The binder covered a largely hydrophobic helical patch and the edge of a neighbouring strand on an HPr family phosphocarrier protein from Anaerostipes. The structures and binding effects described here all came from computation, and none was measured.

Target sequence: MVKKTIQLDTVEDVKTFAAAAGRYDGSVDLKSDRYVINAKSILGIFSLNISHPLELQIEPEKSDYGKFLEEIDEYIIG

Starting binder, an 89-residue helical miniprotein: SIRLEYVREALEVFRVKLKKQGKIITDEFIDKVLKIFEKVERNEGITSEIMDEAQREIAKLLKELGIDPTEEEIDELGEDMVEAQLKNQ

Folding the sequences together gives this model.
Amino acid sequence: MVKKTIQLDTVEDVKTFAAAAGRYDGSVDLKSDRYVINAKSILGIFSLNISHPLELQIEPEKSDYGKFLEEIDEYIIG
Amino acid sequence: SIRLEYVREALEVFRVKLKKQGKIITDEFIDKVLKIFEKVERNEGITSEIMDEAQREIAKLLKELGIDPTEEEIDELGEDMVEAQLKNQ
């Protein structure tokens, strides 16, 4: 499991991020406090407080992992 | 932390968008969706499984109104909810 810190500032960021996660073959979760949700679902992302950074949890053992990281690189802050 | 006022705001925006397409959702539908999110918020932790079930329940409610619950319509509702959250921060 790979962990990253991300920031999503706008609805467009959320849409682009969720679409990229949806294309990735592996598991992608977002965590904030006690909430862990499937990052592929915009409705799920709504349940988080996105005003602050989120923990991104990625299962890296898929061939498209590198492509996924490139697609979301602009949201990674740590 | 799900804020029900943002869910209601998003549902009213969603209602307006659907009406422009000739699709009508009711006050009863809105109340039922609010109850779904109220149940979700009562959990100690929200998981992807809980949110997936909530999404399926919403899709069922849309189907009961004769509205075909496409992935795009559910995503649009989610976008409206995110927008309501961001607008009020």

In the starting model, the binder's helices gathered around target I42, L43, F46 and S47, with helix 4 reaching across to V11, K15 and I50. Binder I46 and S48 paired with the strand through backbone hydrogen bonds to target V36.

## Variant 1: position 45

The first edit was G to F at position 45, in a binder loop where the glycine only grazed target R34. Predicted affinity increased, and this became the best design so far. F45 lay against R34, and binder E41 and I46 gained backbone hydrogen bonds to that residue. An aromatic ring suits the long, flat arginine side chain and may have settled the loop against the strand.

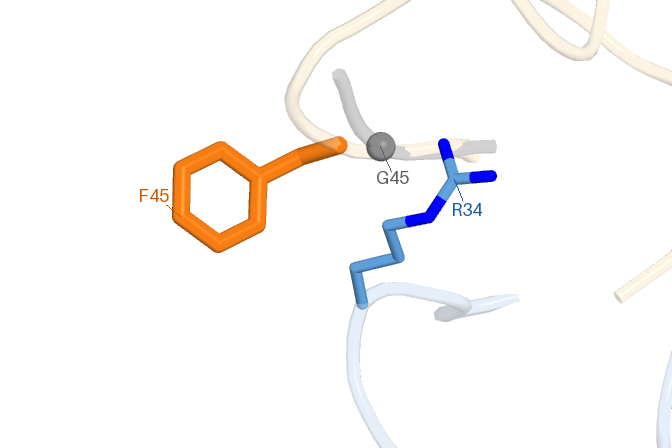
G to F at position 45 beside target R34, with the old side chain gray, the new one orange and target residues blue. Only one of the repeated predictions is pictured each time, with dashes for its possible hydrogen bonds; only those that persist from model to model count as bonds in the text.

## Variant 2: position 79

In helix 4, E79 rested on target K15 and I42 and formed a salt bridge with K15. With E to D at position 79, the design was predicted to bind much worse. Aspartate kept the salt bridge but lost I42, suggesting that glutamate's length mattered beyond its charge.

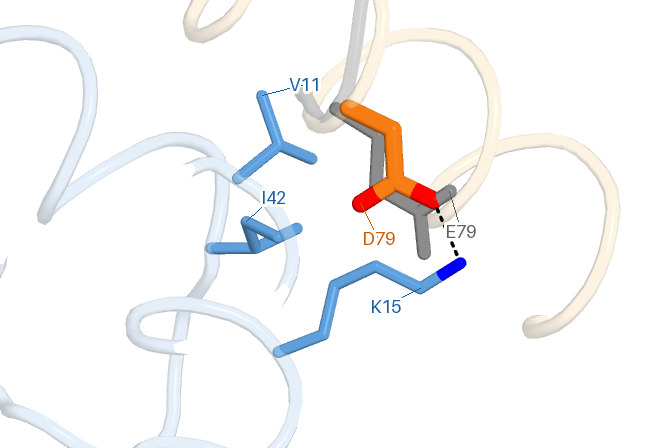
E to D at position 79, with target V11, K15 and I42.

## Variant 3: positions 3, 81 and 85

This variant combined R to A at position 3, M to V at position 81 and Q to E at position 85. R3 had brushed target F46, M81 had packed against L43 and F46, and Q85 had hydrogen-bonded to the backbone of F46, L48 and I50. The result was far less likely to bind, by the model, and no reliable placement emerged. Glutamate cannot donate hydrogen bonds to backbone carbonyls as glutamine can, but any of the edits could have contributed.

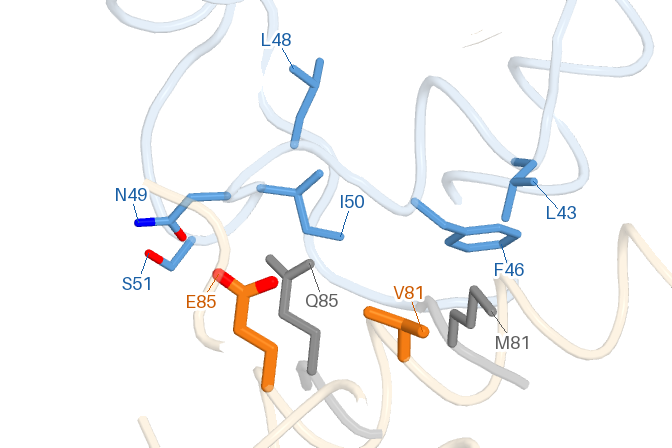
Q to E at position 85 and M to V at position 81, with target L43, F46 and L48 through S51.

## Variant 4: positions 45 and 81

F to E at position 45 came with M to V at position 81, replacing the ring on target R34 and the methionine on L43 and F46. The modelled interface deteriorated sharply. E45 lay against target V36 instead of pairing with R34, while V81 hardly reached F46. Both sites lost their original packing, so the cost could not be divided between them.

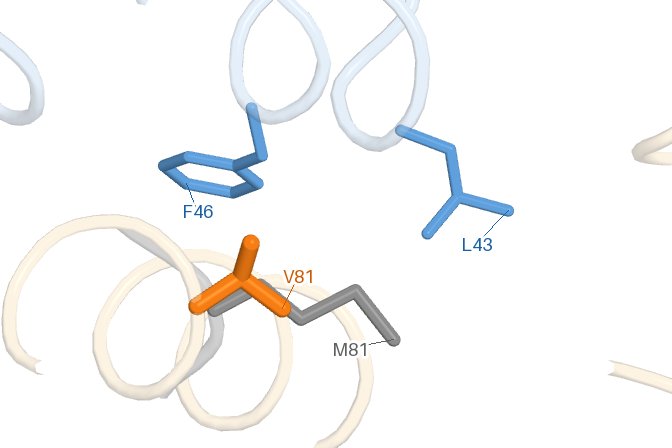
M to V at position 81, with target L43 and F46.

## Variant 5: positions 47 and 79

The edits were T to N at position 47, a loop residue marginally touching target V36 and I37, and E to R at position 79, the partner of target K15. This was a poorer predicted binder. N47 remained peripheral, and R79 packed against K15 and I42 without the salt bridge. Placing a positive charge beside lysine was the likelier cause, though it was not tested alone.

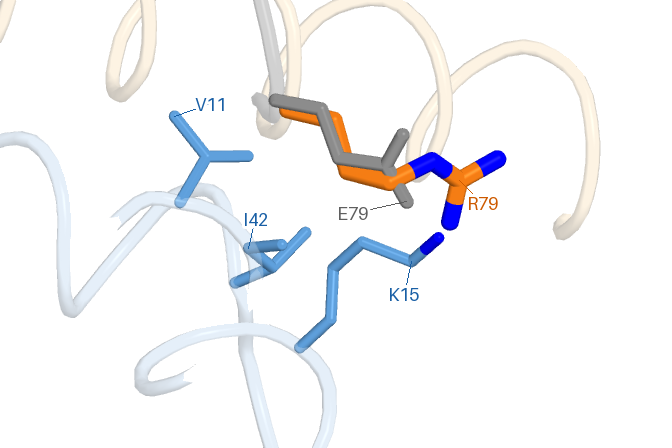
E to R at position 79, with target V11, K15 and I42.

## Variant 6: position 81

M to I at position 81 again replaced the methionine lying on target L43 and F46, this time as a lone edit. Predicted affinity fell steeply. Isoleucine made only glancing contact with F46, and binder I2 and V7 also lost that ring. As with valine, a shorter, beta-branched side chain apparently could not match methionine's flexible reach.

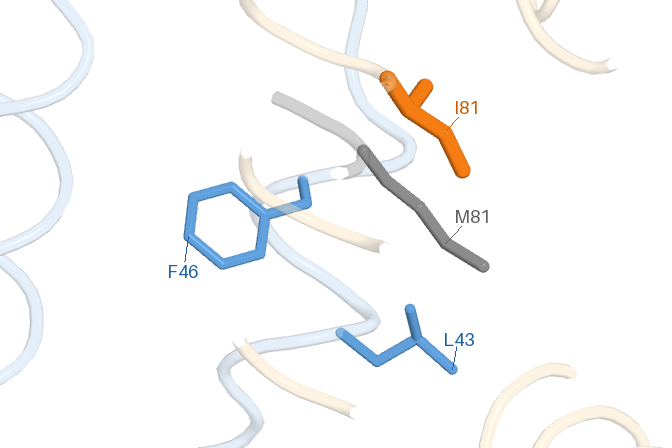
M to I at position 81, with target L43 and F46.

## Variant 7: position 45

With F to I at position 45, an aliphatic side chain replaced the ring packed on target R34. The design was predicted to bind worse. I45 scarcely met R34 or V36. Taken with glycine and glutamate, this suggested that the site favored a broad aromatic face over hydrophobicity alone.

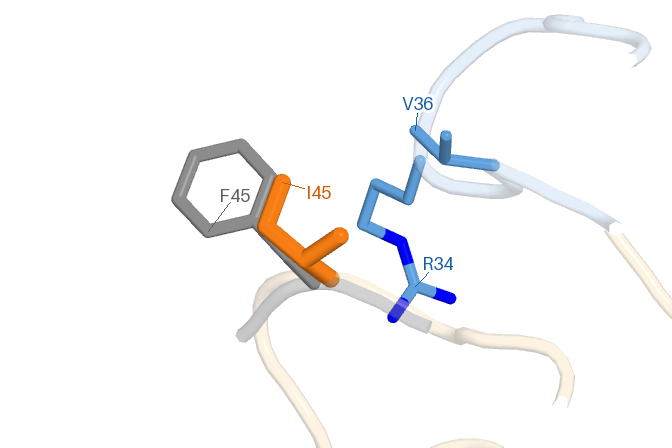
F to I at position 45, with target R34 and V36.

## Variant 8: positions 75 and 80

Helix 4 received D to E at position 75 and D to E at position 80. D75 had lightly touched target I42, and D80 had no persistent contact. The modelled interface improved, and both edits were carried forward. E75 reached target F46, and binder F37 and M51 packed on L43, although helix 1 lost contacts with F46 and S47. E80 stayed off the target. Added reach may have helped, as may glutamate's greater helix propensity at either site.

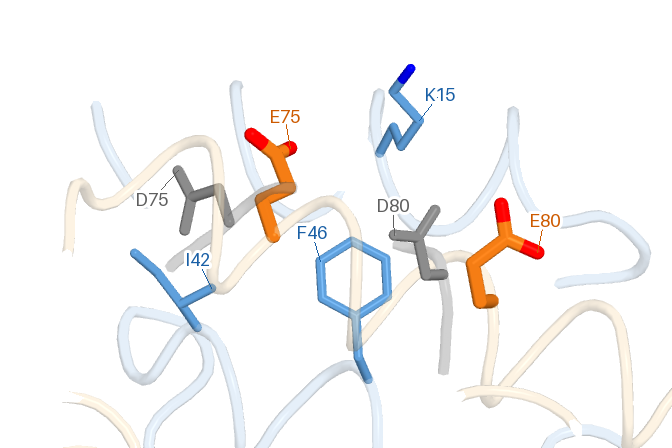
D to E at positions 75 and 80, with target K15, I42 and F46.

## Variant 9: position 82

V82 sat in helix 4 against target V11 and F46. The edit V to I at position 82 gave a better predicted binder, which became the best design so far. Isoleucine kept the same partners, and binder S1 gained a backbone hydrogen bond to target D33. The extra carbon plausibly filled the hydrophobic space more snugly.

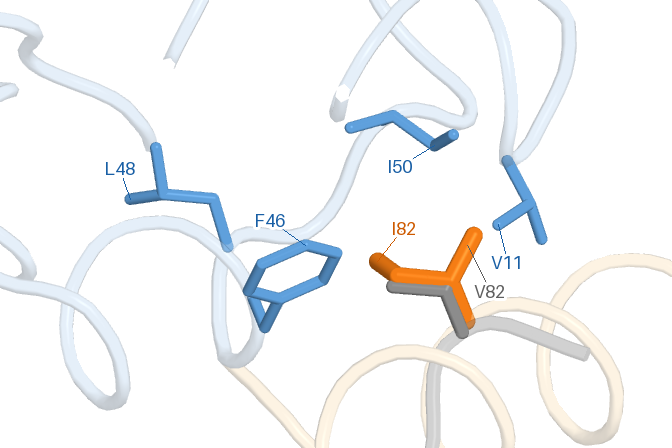
V to I at position 82, with target V11, F46, L48 and I50.

## Variant 10: positions 82 and 85

Next came I to W at position 82, against target V11 and F46, and Q to A at position 85, where glutamine bonded to the backbone of L48 and I50 and leaned on N49. Predicted affinity decreased greatly. W82 spread onto target D9, T10, V14 and I50, but A85 made no lasting contact. Either the tryptophan was too bulky or its wider footprint could not compensate for the lost hydrogen bonds.

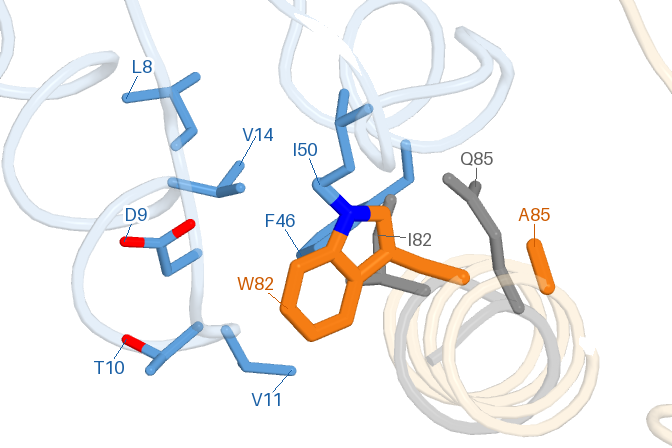
I to W at position 82 and Q to A at position 85, with target L8 through V11, V14, F46 and I50.

## Variant 11: position 74

I to M at position 74 changed a helix 4 residue that packed on target L43. By the model, the variant was less likely to bind. Methionine only skimmed I42 and L43, and binder E75 lost target F46. The compact, branched isoleucine probably fitted this spot better.

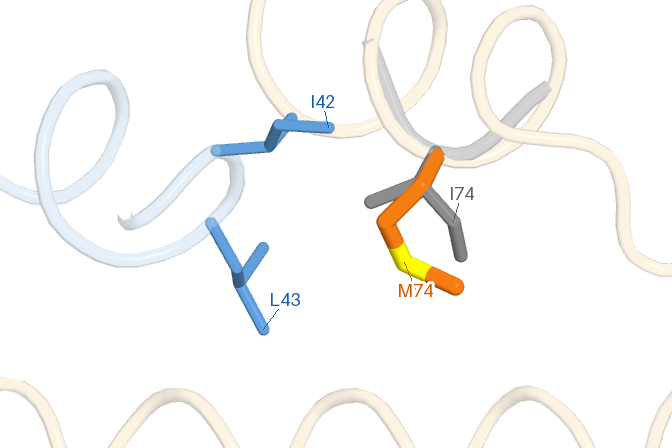
I to M at position 74, with target I42 and L43.

## Variant 12: positions 16, 39 and 73

This variant made V to E at position 16, K to R at position 39 and E to I at position 73, in helices 1, 2 and 4. None of the old residues touched the target consistently. The design was predicted to bind better, and all three edits were kept. The new residues also stayed clear of the target, and binder I74 lost its packing on target L43, so the contacts did not explain the gain.

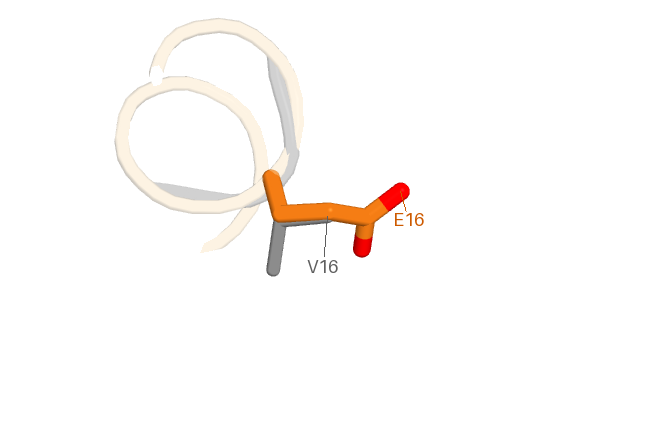
V to E at position 16, with no target residue near enough to draw.

## Variant 13: positions 52 and 55

In helix 3, D to T at position 52 accompanied Q to F at position 55. D52 had hydrogen-bonded to target S41, while Q55 had packed on L43 and bonded to its backbone. The modelled interface deteriorated. F55 lay on L43 and F46, but the hydrogen bonds from both positions vanished, as did the pairing of binder S48 with target V36. The added hydrophobic contact seemingly did not replace those polar anchors.

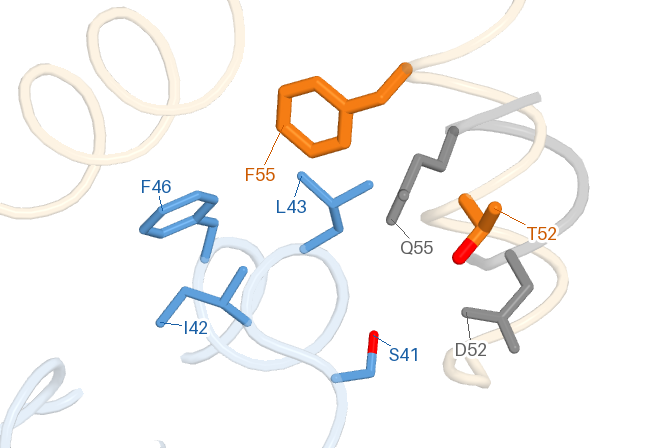
Q to F at position 55 and D to T at position 52, with target S41, I42, L43 and F46.

## Variant 14: positions 43, 55 and 79

Here the edits were N to P at position 43, Q to F at position 55 and E to Q at position 79. Loop residue N43 had made a backbone hydrogen bond to target R34, Q55 had engaged L43, and E79 had packed on V11, K15 and F46 while pairing with K15's charge. The variant was a much poorer predicted binder. P43 kept its bond, but F55 lost the bond to L43 and Q79 the salt bridge. Those losses may have compounded, though no edit was isolated.

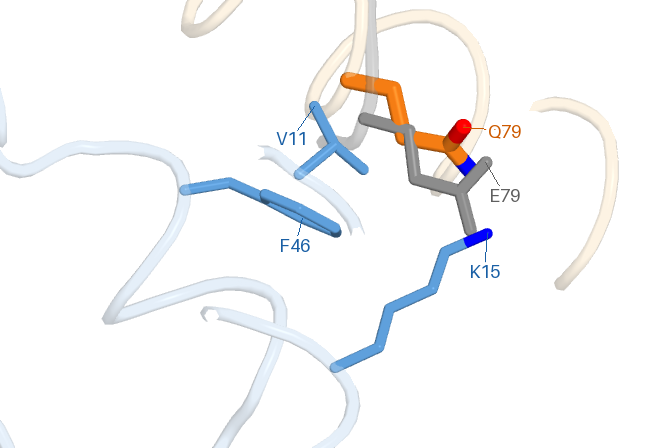
E to Q at position 79, with target V11, K15 and F46.

## Variant 15: position 46

Binder I46 paired through its backbone with target R34 and V36 and packed against R34 and Y35. After I to L at position 46, predicted affinity dropped sharply. Leucine kept the pairing and the Y35 contact but no longer packed on R34, and binder E41 lost its hydrogen bond to Y35. Beta-branching favors an extended backbone, which may be why isoleucine suited this strand edge.

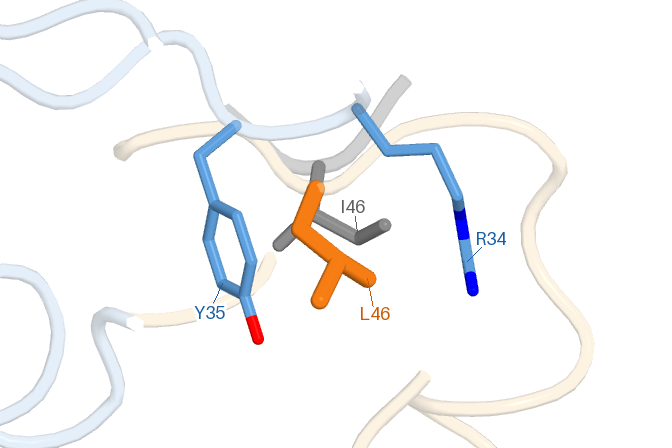
I to L at position 46, with target R34 and Y35.

## Variant 16: positions 44 and 78

E to F at position 44 was paired with G to N at position 78. The loop glutamate had been at the fringe of target R34, and the helix 4 glycine at the fringe of F46. This design was far less likely to bind, by the model. F44 remained peripheral and N78 pressed on target F46, while binder F37 and M51 lost L43 and S48 lost its pairing with V36. A side chain at 78 may have wedged the surfaces apart, although F44 could share the blame.

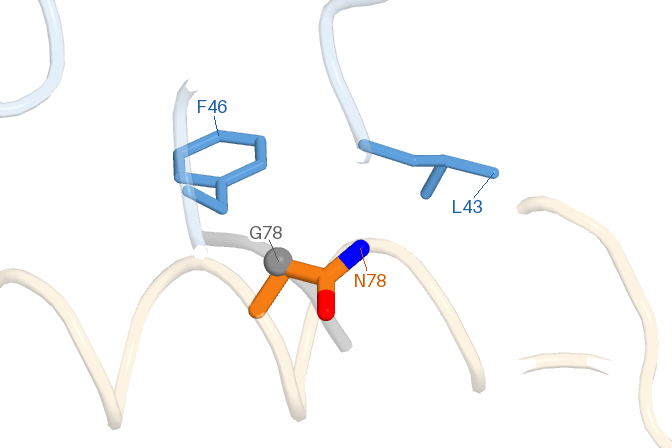
G to N at position 78, with target L43 and F46.

## Variant 17: position 71

E to D at position 71 shortened a helix 4 residue resting on target I42. Predicted affinity was essentially unchanged, and the edit was not kept. Aspartate still reached I42, so length appeared to matter little here.

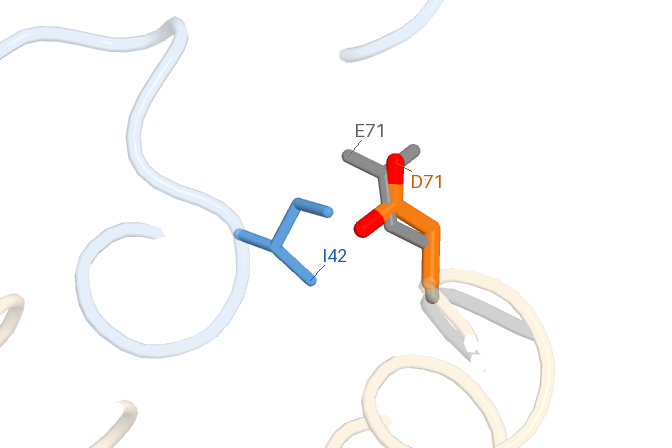
E to D at position 71, with target I42.

## Variant 18: positions 46 and 86

I to G at position 46 removed the side chain lying on target R34 and Y35, and L to S at position 86 replaced a helix 4 leucine packed on T10 and I50. The design was predicted to bind far worse, and the model could not place it with confidence. Stripping hydrophobic contact from two separate parts of the interface was a plausible cause, with neither edit tested alone.

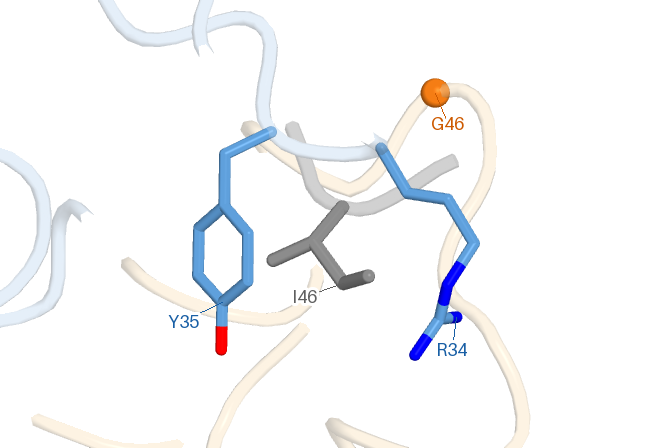
I to G at position 46, laid onto the earlier design's pose, with target R34 and Y35.

## What the target wants

The best design overall was variant 12, which carried E16, R39, F45, I73, E75, E80 and I82. It was a far better predicted binder than the start, with a confidently modelled interface.

Final sequence: SIRLEYVREALEVFREKLKKQGKIITDEFIDKVLKIFERVERNEFITSEIMDEAQREIAKLLKELGIDPTEEIIEELGEEMIEAQLKNQ

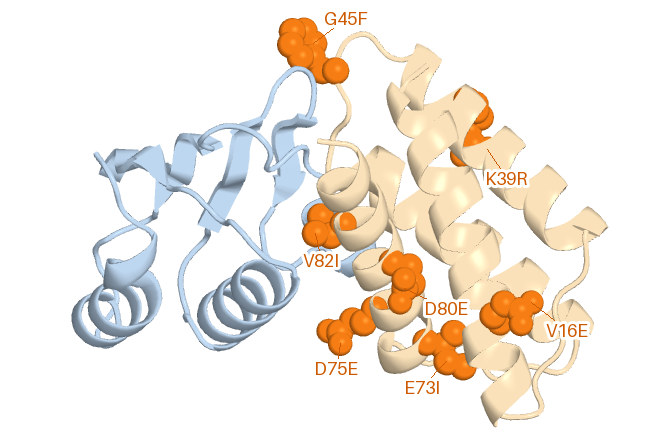
The final complex, with the target pale blue, the binder pale orange and side chains that differ from the start as orange spheres.

Along the target's strand, the predictions favored backbone pairing through binder I46 and S48, with isoleucine's branched shape at 46. Phenylalanine was the best residue tried at 45, although its packing on target R34 was not prominent in the final model.

Over target V11, L43, F46 and I50, they favored well-fitted hydrophobic side chains: isoleucine at binder positions 74 and 82 and methionine at 81, with F37, M51 and L86 completing the cover. Position 79 did best as glutamate, which offered both reach and a negative charge for target K15. Less certainly, since these were only edited in combination, the predictions favored glutamate at 75, glycine at 78, and hydrogen bonds from D52 to target S41 and from Q55 and Q85 to the target backbone.

The changes to avoid, by these predictions, were shortening or beta-branching at 81, shortening or removing the negative charge at 79, leucine at 46, and probably trading polar anchors for hydrophobic bulk.